# A minibinder against a Leptospirillum copper-binding protein

The starting design is a 69-residue minibinder that lays an extended loop and two helices against a copper-binding protein from Leptospirillum. Whether a substitution helps binding, harms it or leaves it alone is decided by computation, and the structures too are modelled rather than measured.

Target sequence: MAGVLGMVLSGTLALADDMGGGMGDMNGMSNMSSGMGSSSSSPAVGHGKGVVKSLDTKAGTVTITHGPIKEFGWKGMTMAFSVKHRSFLSSLKKGEQVQFDVIQDNNGPVITKIEERP

Starting binder: SPPPPPAPYKAEFEDEESARSFEAWLYEQLRKLEEARRRGLSEEEYRNTRRWLYYYLRYVEEEKRKMAQ

Folding the sequences together gives this model.
């Protein structure tokens, strides 16, 4: 049965494939270039700047309203990021202007460096 | 060690172009993930990463629909 690998791809074919009909729309995505030139070697590190919107010290996350992150092709948005070390959160407060480094991890973007901007 | 369990990641986009840029990045990560699987990425890492990418894709598609209305 040629579809066996396809079922693994979507988890359960009957449940995942039909949610939103994304397969047809995904066809055009490979042509929408993200500007992937000869950017850095393996670990793409994004450099962001923004304002801390909120902190969740129990979850280890910070929500930042930030401008573009060129290394990822992102425009400005507000997003929650996990932090590599909880101690990063101790020196931050809502409303502060910050700059940060972020990498893509297995569970999403993770801030590896963050500091207040003067 | 594996990251904490998934939390509801919220993203607010300035406009449709910003949402489309994030979505394009997500599809590129999916393409790279499939290549990594063929090169021997562990089943556990593959499933975890795929789960997060699909959560973000579903979220951004819904946000795009809201902005188009």
């Amino acid at each position: 049965m040629a579809g066996v690998l396809g079922m693994v791809l979507s988890g359960t074919l009957a449940l995942a494939d039909d949610m939103g009909g994304g397969m047809g729309d995904m066809n055009g995505m490979s042509n929408m270039s993200s500007g992937m030139g000869s950017s850095s070697s393996s670990p793409a590190v994004g450099h962001g700047k923004g304002v801390v919107k909120s902190l969740d010290t129990k979850a280890g996350t910070v929500t930042i309203t930030h401008g573009p992150i060129k290394e990822f092709g992102w425009k400005g948005m507000t997003m929650a990021f996990s932090v590599k070390h909880r101690s990063f959160l101790s020196s931050l407060k809502k409303g502060e202007q910050v700059q940060f480094d972020v990498i893509q991890d297995n569970n999403g973007p993770v801030i590896t460096k963050i500091e207040e901007r003067p | 060690s594996p990251p904490p369990p998934p939390a509801p990641y919220k993203a607010e986009f300035e406009d449709e172009e910003s949402a489309r840029s994030f979505e394009a990045w997500l599809y590129e990560q999916l393409r790279k993930l499939e290549e990594a699987r063929r090169r021997g990425l562990s089943e556990e890492e593959y499933r975890n990463t795929r789960r997060w990418l699909y959560y973000y894709l579903r979220y951004v598609e819904e946000e795009k629909r809201k902005m188009a209305q």

The binder's loop runs beside the target's Gly76 to Ala80, with Glu12 hydrogen-bonded backbone to backbone with target Thr78. On the first helix, Glu17 forms a salt bridge with target Lys75, while Phe22 and Trp25 cover a largely hydrophobic patch made of target Phe72, Trp74, Met77 and Met79. The second helix meets the target's loop at Asn106 and Asn107.

Each round alters the best design so far, called the parent. Substituted positions always belong to the binder.

## The loop and the two helices

Round 1. If alanine 11 to valine and alanine 24 to arginine are engineered into the binder, the target is predicted to find it a tighter partner. Ala11 only grazes target Thr78 and Met79, whereas the branched valine rests against target Met77 and Met79. Position 24 makes no lasting contact in either form, so better hydrophobic packing at 11 is the likelier cause, although the pose also shifts. Both substitutions are kept.

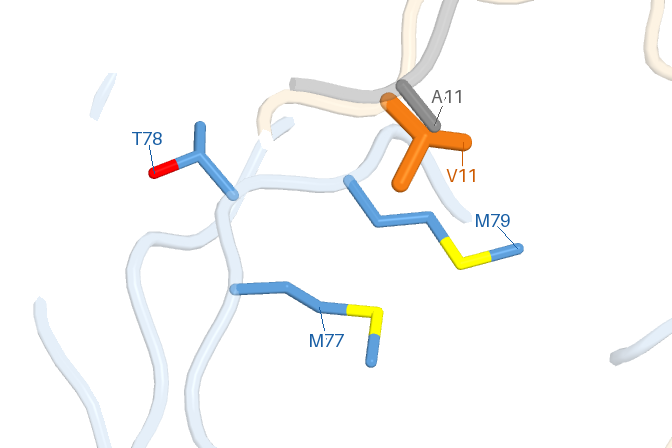
Alanine 11 to valine beside target Met77, Thr78 and Met79, with the old side chain gray, the new one orange and the target's residues blue. Dashes in these pictures mark polar contacts in a single prediction; some don't hold up in repeat predictions, and the text doesn't count them.

Round 2. If arginine 39 to glutamine and glutamate 61 to aspartate are tested together, the variant should come out level with the parent. Neither original side chain holds the target, and Gln39 merely brushes target Ser40. The parent stands.

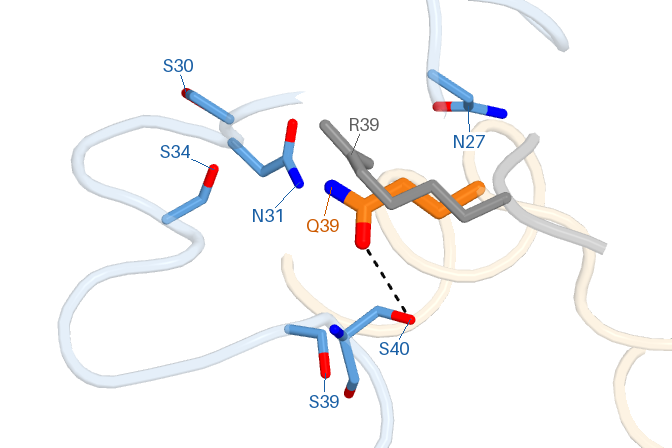
Arginine 39 to glutamine, with target residues including Ser39 and Ser40.

Round 3. Relative to the parent, serine 21 to alanine with threonine 49 to arginine strengthens the predicted association. Ala21 gives up the serine's packing on target Trp74 and its hydrogen bond to the backbone of target Lys75. Arg49, like the threonine, packs against and bonds to target Asn106, and Trp52 gains contact with target Pro109. Helix-favoring alanine or arginine's longer reach might help, but their effects cannot be separated. Both carry forward.

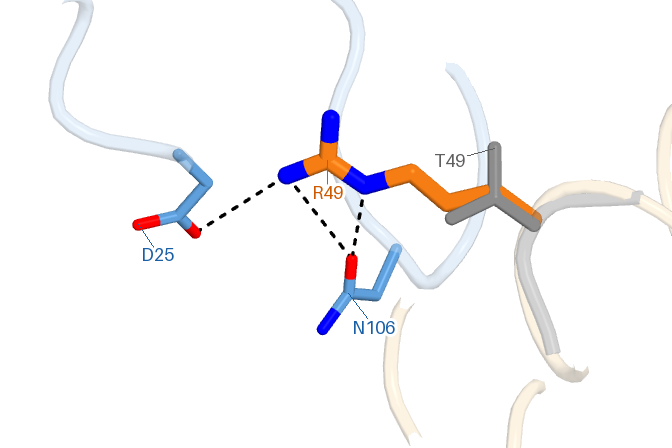
Threonine 49 to arginine, with target Asp25 and Asn106.

Round 4. Against the parent, glutamate 28 to arginine, glutamine 29 to glutamate and glutamate 45 to aspartate are predicted to make a better binder. Arg28 comes within light reach of target Phe72 and Gly73, position 29 still skims target Gln104, and the shorter Asp45 keeps the hydrogen bond to target Asn106. Arg49 also gains a bond to the backbone of target Asp105. No single cause stands out, and all three enter the parent.

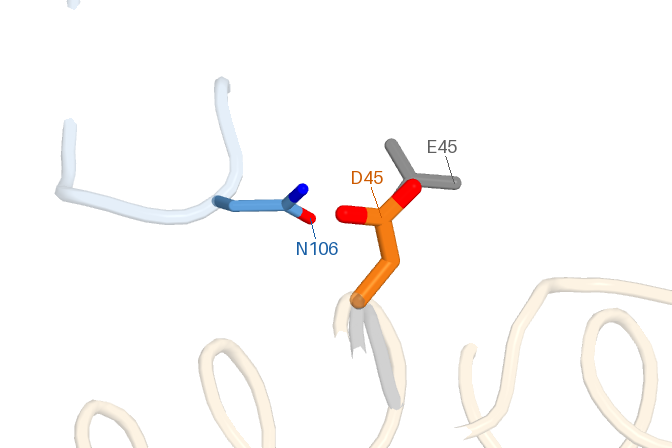
Glutamate 45 to aspartate beside target Asn106.

Round 5. Checked in silico, phenylalanine 13 to histidine with tryptophan 25 to alanine looks like a large downgrade. His13 still lies on target Met77, but a methyl group cannot replace the indole that spanned target Phe72, Trp74 and Gln104. The binder's loop also loses hydrogen bonding to target Gly76. The uncovered aromatic patch is the probable cause, and the pair is discarded.

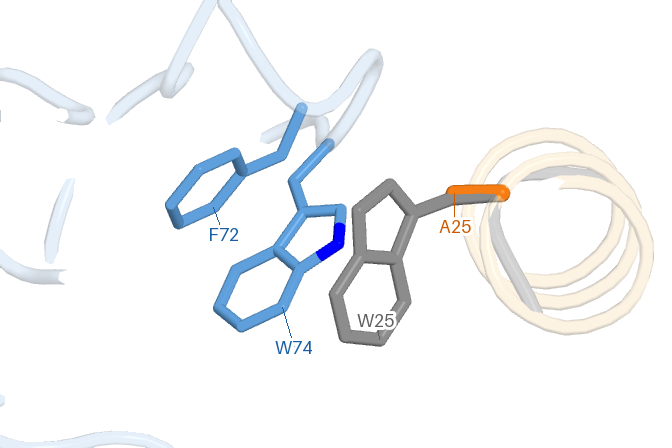
Tryptophan 25 to alanine beside target Phe72 and Trp74.

Round 6. With alanine 21 to serine, lysine 32 to arginine and arginine 49 to isoleucine, predicted binding deteriorates sharply. Ser21 still touches target Lys75, and Arg32 only grazes target Leu9. Ile49 stays on target Asn106, bonding through its backbone, but lacks arginine's bond to target Asp105. Val11 leaves both target methionines and Glu17 loses its salt bridge, so the damage appears widely spread. None is kept.

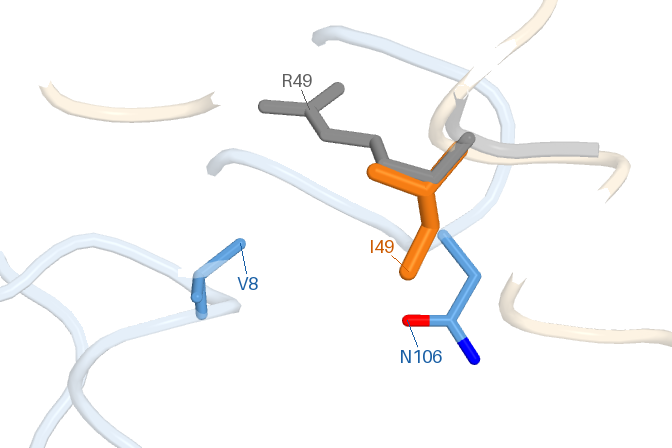
Arginine 49 to isoleucine, with target Val8 and Asn106.

## The strand edge and the asparagine loop

Round 7. If glutamate 12 to methionine is introduced, the target is expected to find the binder a looser partner. The backbone bond to target Thr78 survives and methionine adds packing there, yet Arg49 loses its bond to target Asp105 as the pose shifts. An added hydrophobic contact is no guarantee of a gain, and Glu12 stays.

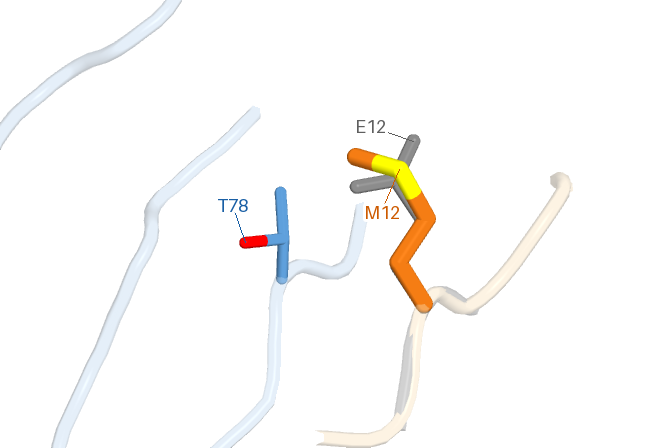
Glutamate 12 to methionine beside target Thr78.

Round 8. Tryptophan 52 to serine, if tested, should finish even with the parent. Tryptophan bonds to the backbone of target Asn107 and lies along Asn107 to Pro109; serine retains only contact with Asn107. Tyr56 meanwhile settles on target Met79, which may compensate. The large ring seems dispensable, but the parent is unchanged.

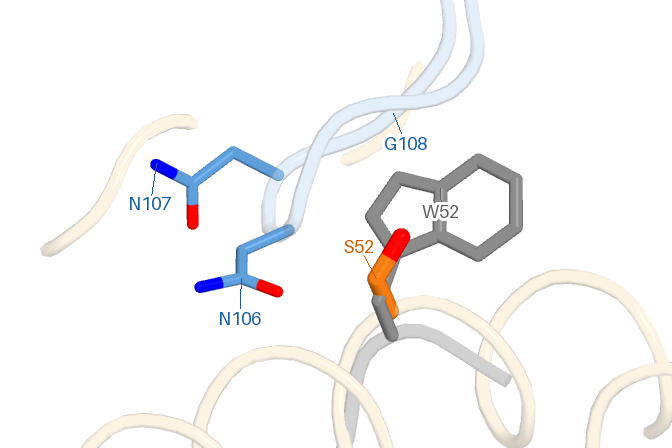
Tryptophan 52 to serine beside target Asn106, Asn107 and Gly108.

Round 9. Relative to the parent, tryptophan 52 to tyrosine tightens the modelled association. Tyrosine packs against target Asn107 and Gly108, without tryptophan's hydrogen bond or its contact with target Pro109. A smaller ring with a polar tip may suit this loop, though the contacts do not account for the gain. Tyr52 is adopted.

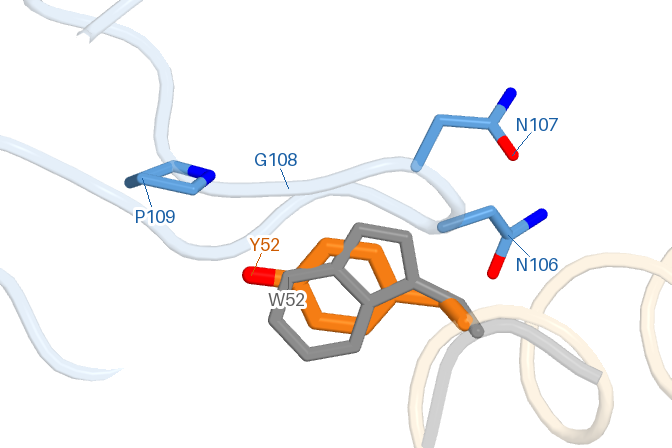
Tryptophan 52 to tyrosine beside target Asn106 to Pro109.

Round 10. Tyrosine 9 to leucine is predicted to leave the binder about as good as the parent. Either side chain rests on target Ala80, suggesting that this small methyl group needs no aromatic partner. Tyr9 remains.

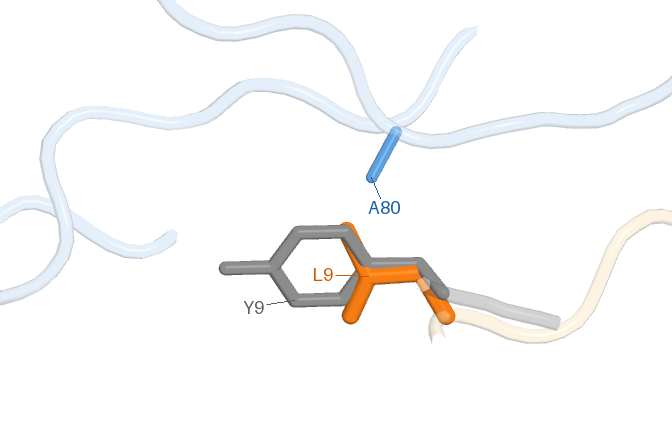
Tyrosine 9 to leucine beside target Ala80.

## The aromatic patch and its surroundings

Round 11. In silico, phenylalanine 22 to leucine, arginine 28 to glutamate and tyrosine 52 to glutamate together look like a severe downgrade. In the parent, Phe22 covers target Trp74 and Met77, Arg28 bonds to the backbone of target Phe72, and Tyr52 lies on the asparagine loop. The variant cannot be placed reliably, so its contacts are unknown. Lost ring packing and a more negative surface are both plausible causes, and the set is dropped.

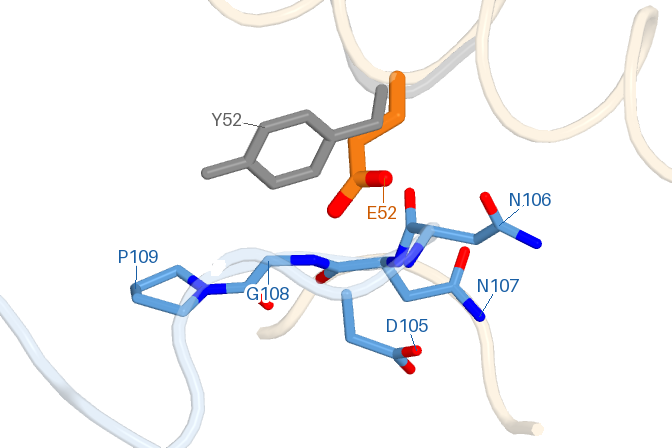
Tyrosine 52 to glutamate, laid onto the parent's pose beside target Asp105 to Pro109.

Round 12. With tryptophan 25 to valine, arginine 39 to glutamine and asparagine 48 to tyrosine, computed binding falls steeply. Again no dependable pose emerges. Gln39 was tolerated earlier, and Asn48 only skims the target's asparagines. Suspicion falls mainly on valine being too short to cover target Phe72 and Trp74, although a bulky Tyr48 could also interfere. The parent stands.

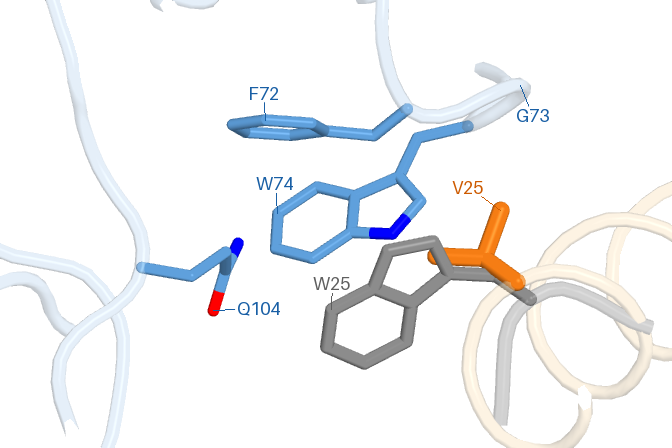
Tryptophan 25 to valine, laid onto the parent's pose beside target Phe72, Gly73, Trp74 and Gln104.

Round 13. If proline 8 to lysine is built in, the target is predicted to find the binder a tighter partner. Proline makes no lasting contact, and lysine only brushes target Ala80, Ser82 and Asn107. The binder takes a different pose, however, so releasing proline's backbone constraint may matter more than these light touches. Lys8 is kept, and in the new parent Tyr52 bonds to the backbone of target Asp105.

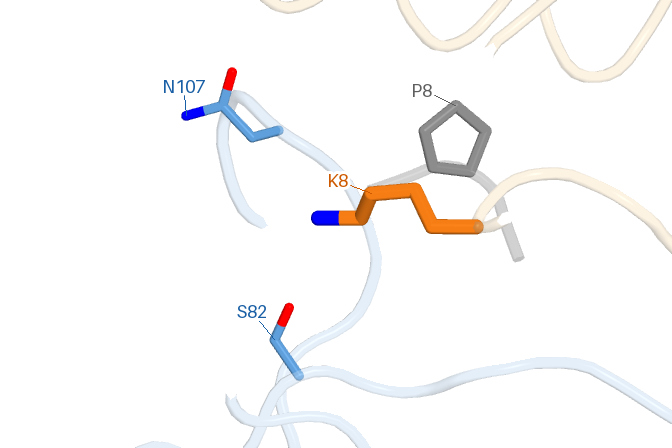
Proline 8 to lysine near target Ser82 and Asn107.

Round 14. If valine 11 to tryptophan and alanine 21 to leucine are tested, the variant should come out far behind the parent. The larger residues keep the same partners, target Met79 and Lys75 respectively. Asp15 gains a salt bridge to that lysine, but Asp45 loses packing on target Asn106 and Tyr52 its bond to target Asp105. Extra bulk may lever the second helix out of position. Neither is retained.

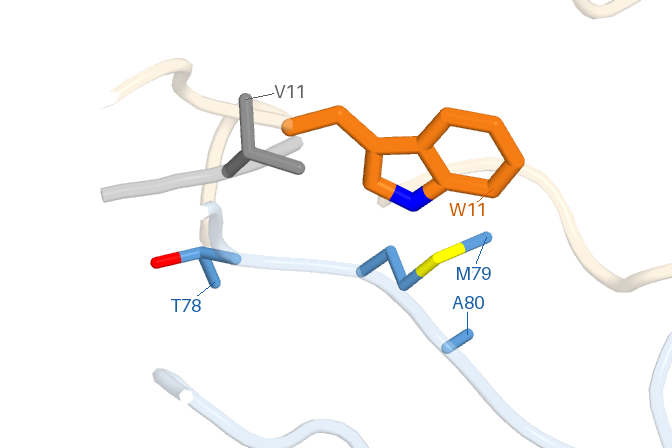
Valine 11 to tryptophan beside target Thr78, Met79 and Ala80.

Round 15. Relative to the parent, serine 18 to tyrosine with tryptophan 25 to methionine greatly weakens the predicted association. No trustworthy pose results. Methionine is hydrophobic but lacks the flat face that tryptophan offers target Phe72 and Trp74, and tyrosine may crowd target Lys75 and Gly76, which serine just reaches. Both are set aside.

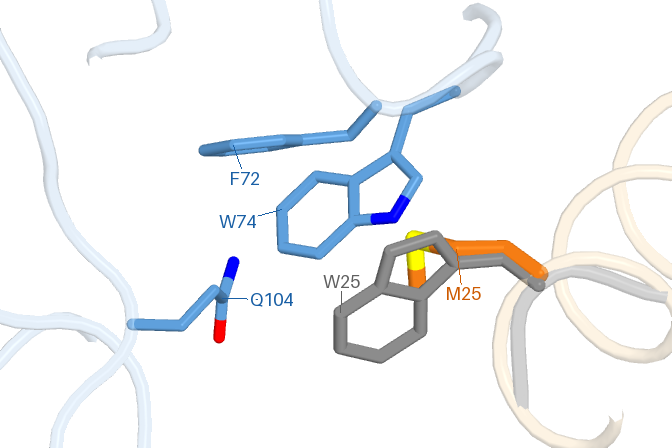
Tryptophan 25 to methionine, laid onto the parent's pose beside target Phe72, Trp74 and Gln104.

## Side chains along the rim

Round 16. Against the parent, tyrosine 52 to glutamine is predicted to leave binding essentially unchanged. Glutamine keeps contact with target Asn107 but loses the bond to target Asp105 and the packing on Asn106 and Gly108. Ser18 gains a bond to the backbone of target Gly76, perhaps offsetting this. The position again tolerates a neutral polar residue, and Tyr52 stays.

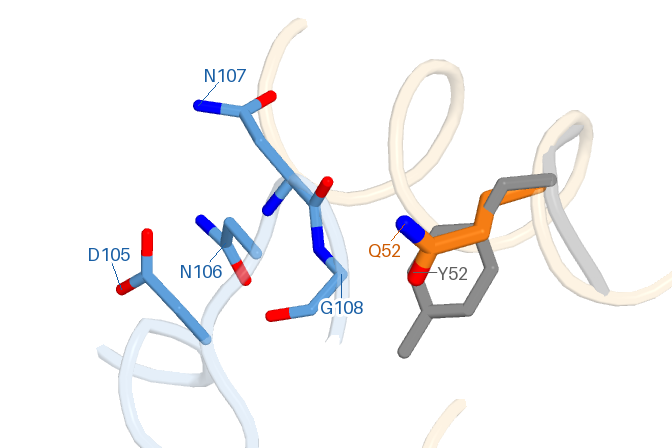
Tyrosine 52 to glutamine beside target Asp105 to Gly108.

Round 17. Checked computationally, phenylalanine 22 to tyrosine, arginine 38 to glutamine and tyrosine 56 to leucine look like a major downgrade. Tyr22 holds target Trp74 and Met77 but not Met79, Leu56 leaves target Met79 and Pro109, and position 38 stays clear of the interface. Stripping both rings from Met79 is a likely cause, and a hydroxyl may sit poorly in this nonpolar patch. The set is discarded.

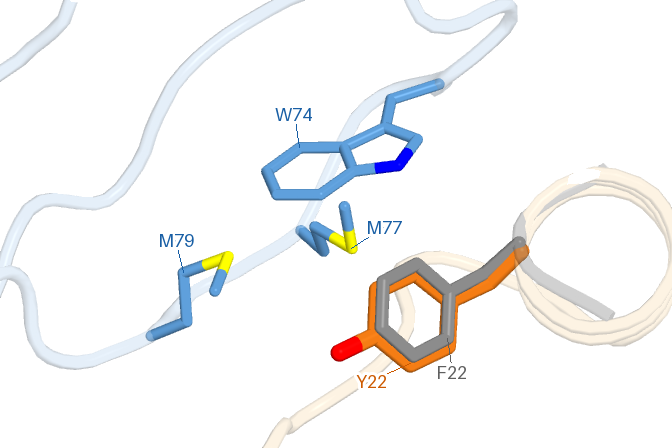
Phenylalanine 22 to tyrosine beside target Trp74, Met77 and Met79.

Round 18. With glutamate 14 to glutamine, predicted binding holds steady. Both residues pack on target Gly76 and bond to it through the backbone, which needs no side-chain charge. Glu17 loses its salt bridge to target Lys75 at no evident cost. Glu14 remains.

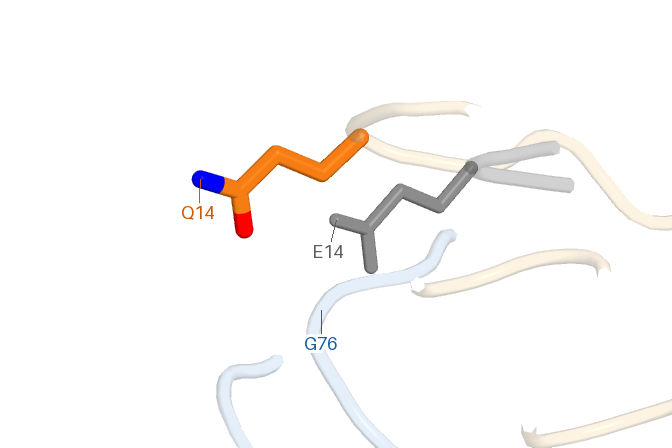
Glutamate 14 to glutamine beside target Gly76.

Round 19. If aspartate 45 to glutamate and tyrosine 52 to phenylalanine are engineered in, the target is expected to find the binder a looser partner. Glu45 loses the hydrogen bond to target Asn106 and scarcely reaches it. Phe52 preserves the ring's packing but not the bond to target Asp105. Since Gln52 lost that bond without penalty, position 45 or the combined loss may be responsible. The parent stands.

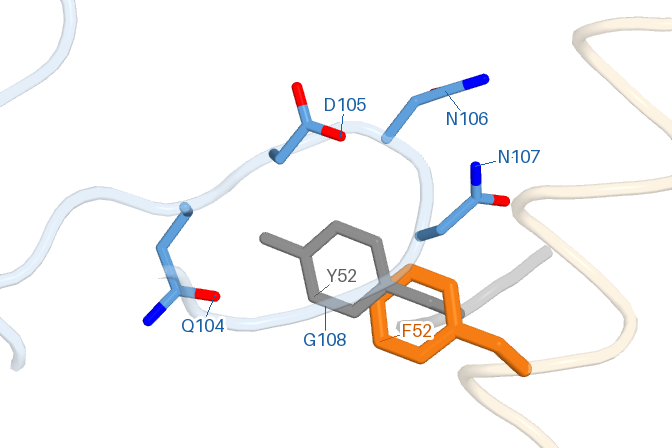
Tyrosine 52 to phenylalanine beside target Gln104 to Gly108.

## What the target asks of a binder

The best design is the one from round 13. It is predicted to bind far better than the start, with a confidently modelled interface, and carries Lys8, Val11, Ala21, Arg24, Arg28, Glu29, Asp45, Arg49 and Tyr52.

Final binder: SPPPPPAKYKVEFEDEESARAFERWLYRELRKLEEARRRGLSEEDYRNRRRYLYYYLRYVEEEKRKMAQ

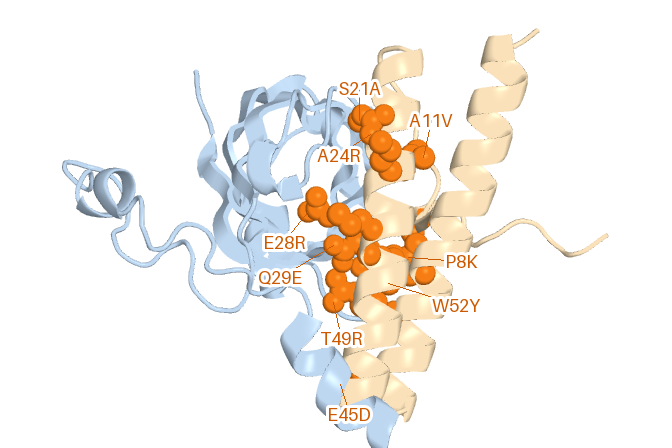
The final complex, with the target pale blue, the binder pale orange and side chains that differ from the start as orange spheres.

The predictions favor an aromatic center: binder Trp25 on target Phe72, Trp74 and Gln104, Phe22 on target Trp74, Met77 and Met79, and Tyr56 on target Met79 and Pro109. Every variant replacing one of these fares much worse, though always with other substitutions present.

Beside this center, they favor a loop bonded through its backbone at binder positions 12 and 14 to target Thr78 and Gly76, with a compact valine at 11, a small alanine at 21 and lysine over proline at 8. The target's Asp105 to Gly108 loop is best served by hydrogen-bonding partners: Asp45, Arg49 and Tyr52, with glutamine comparable at 52.

The predictions argue against shrinking the central rings, enlarging positions 11 and 21 together, placing methionine at 12, and giving up the hydrogen bonds at 45 and 52 at once.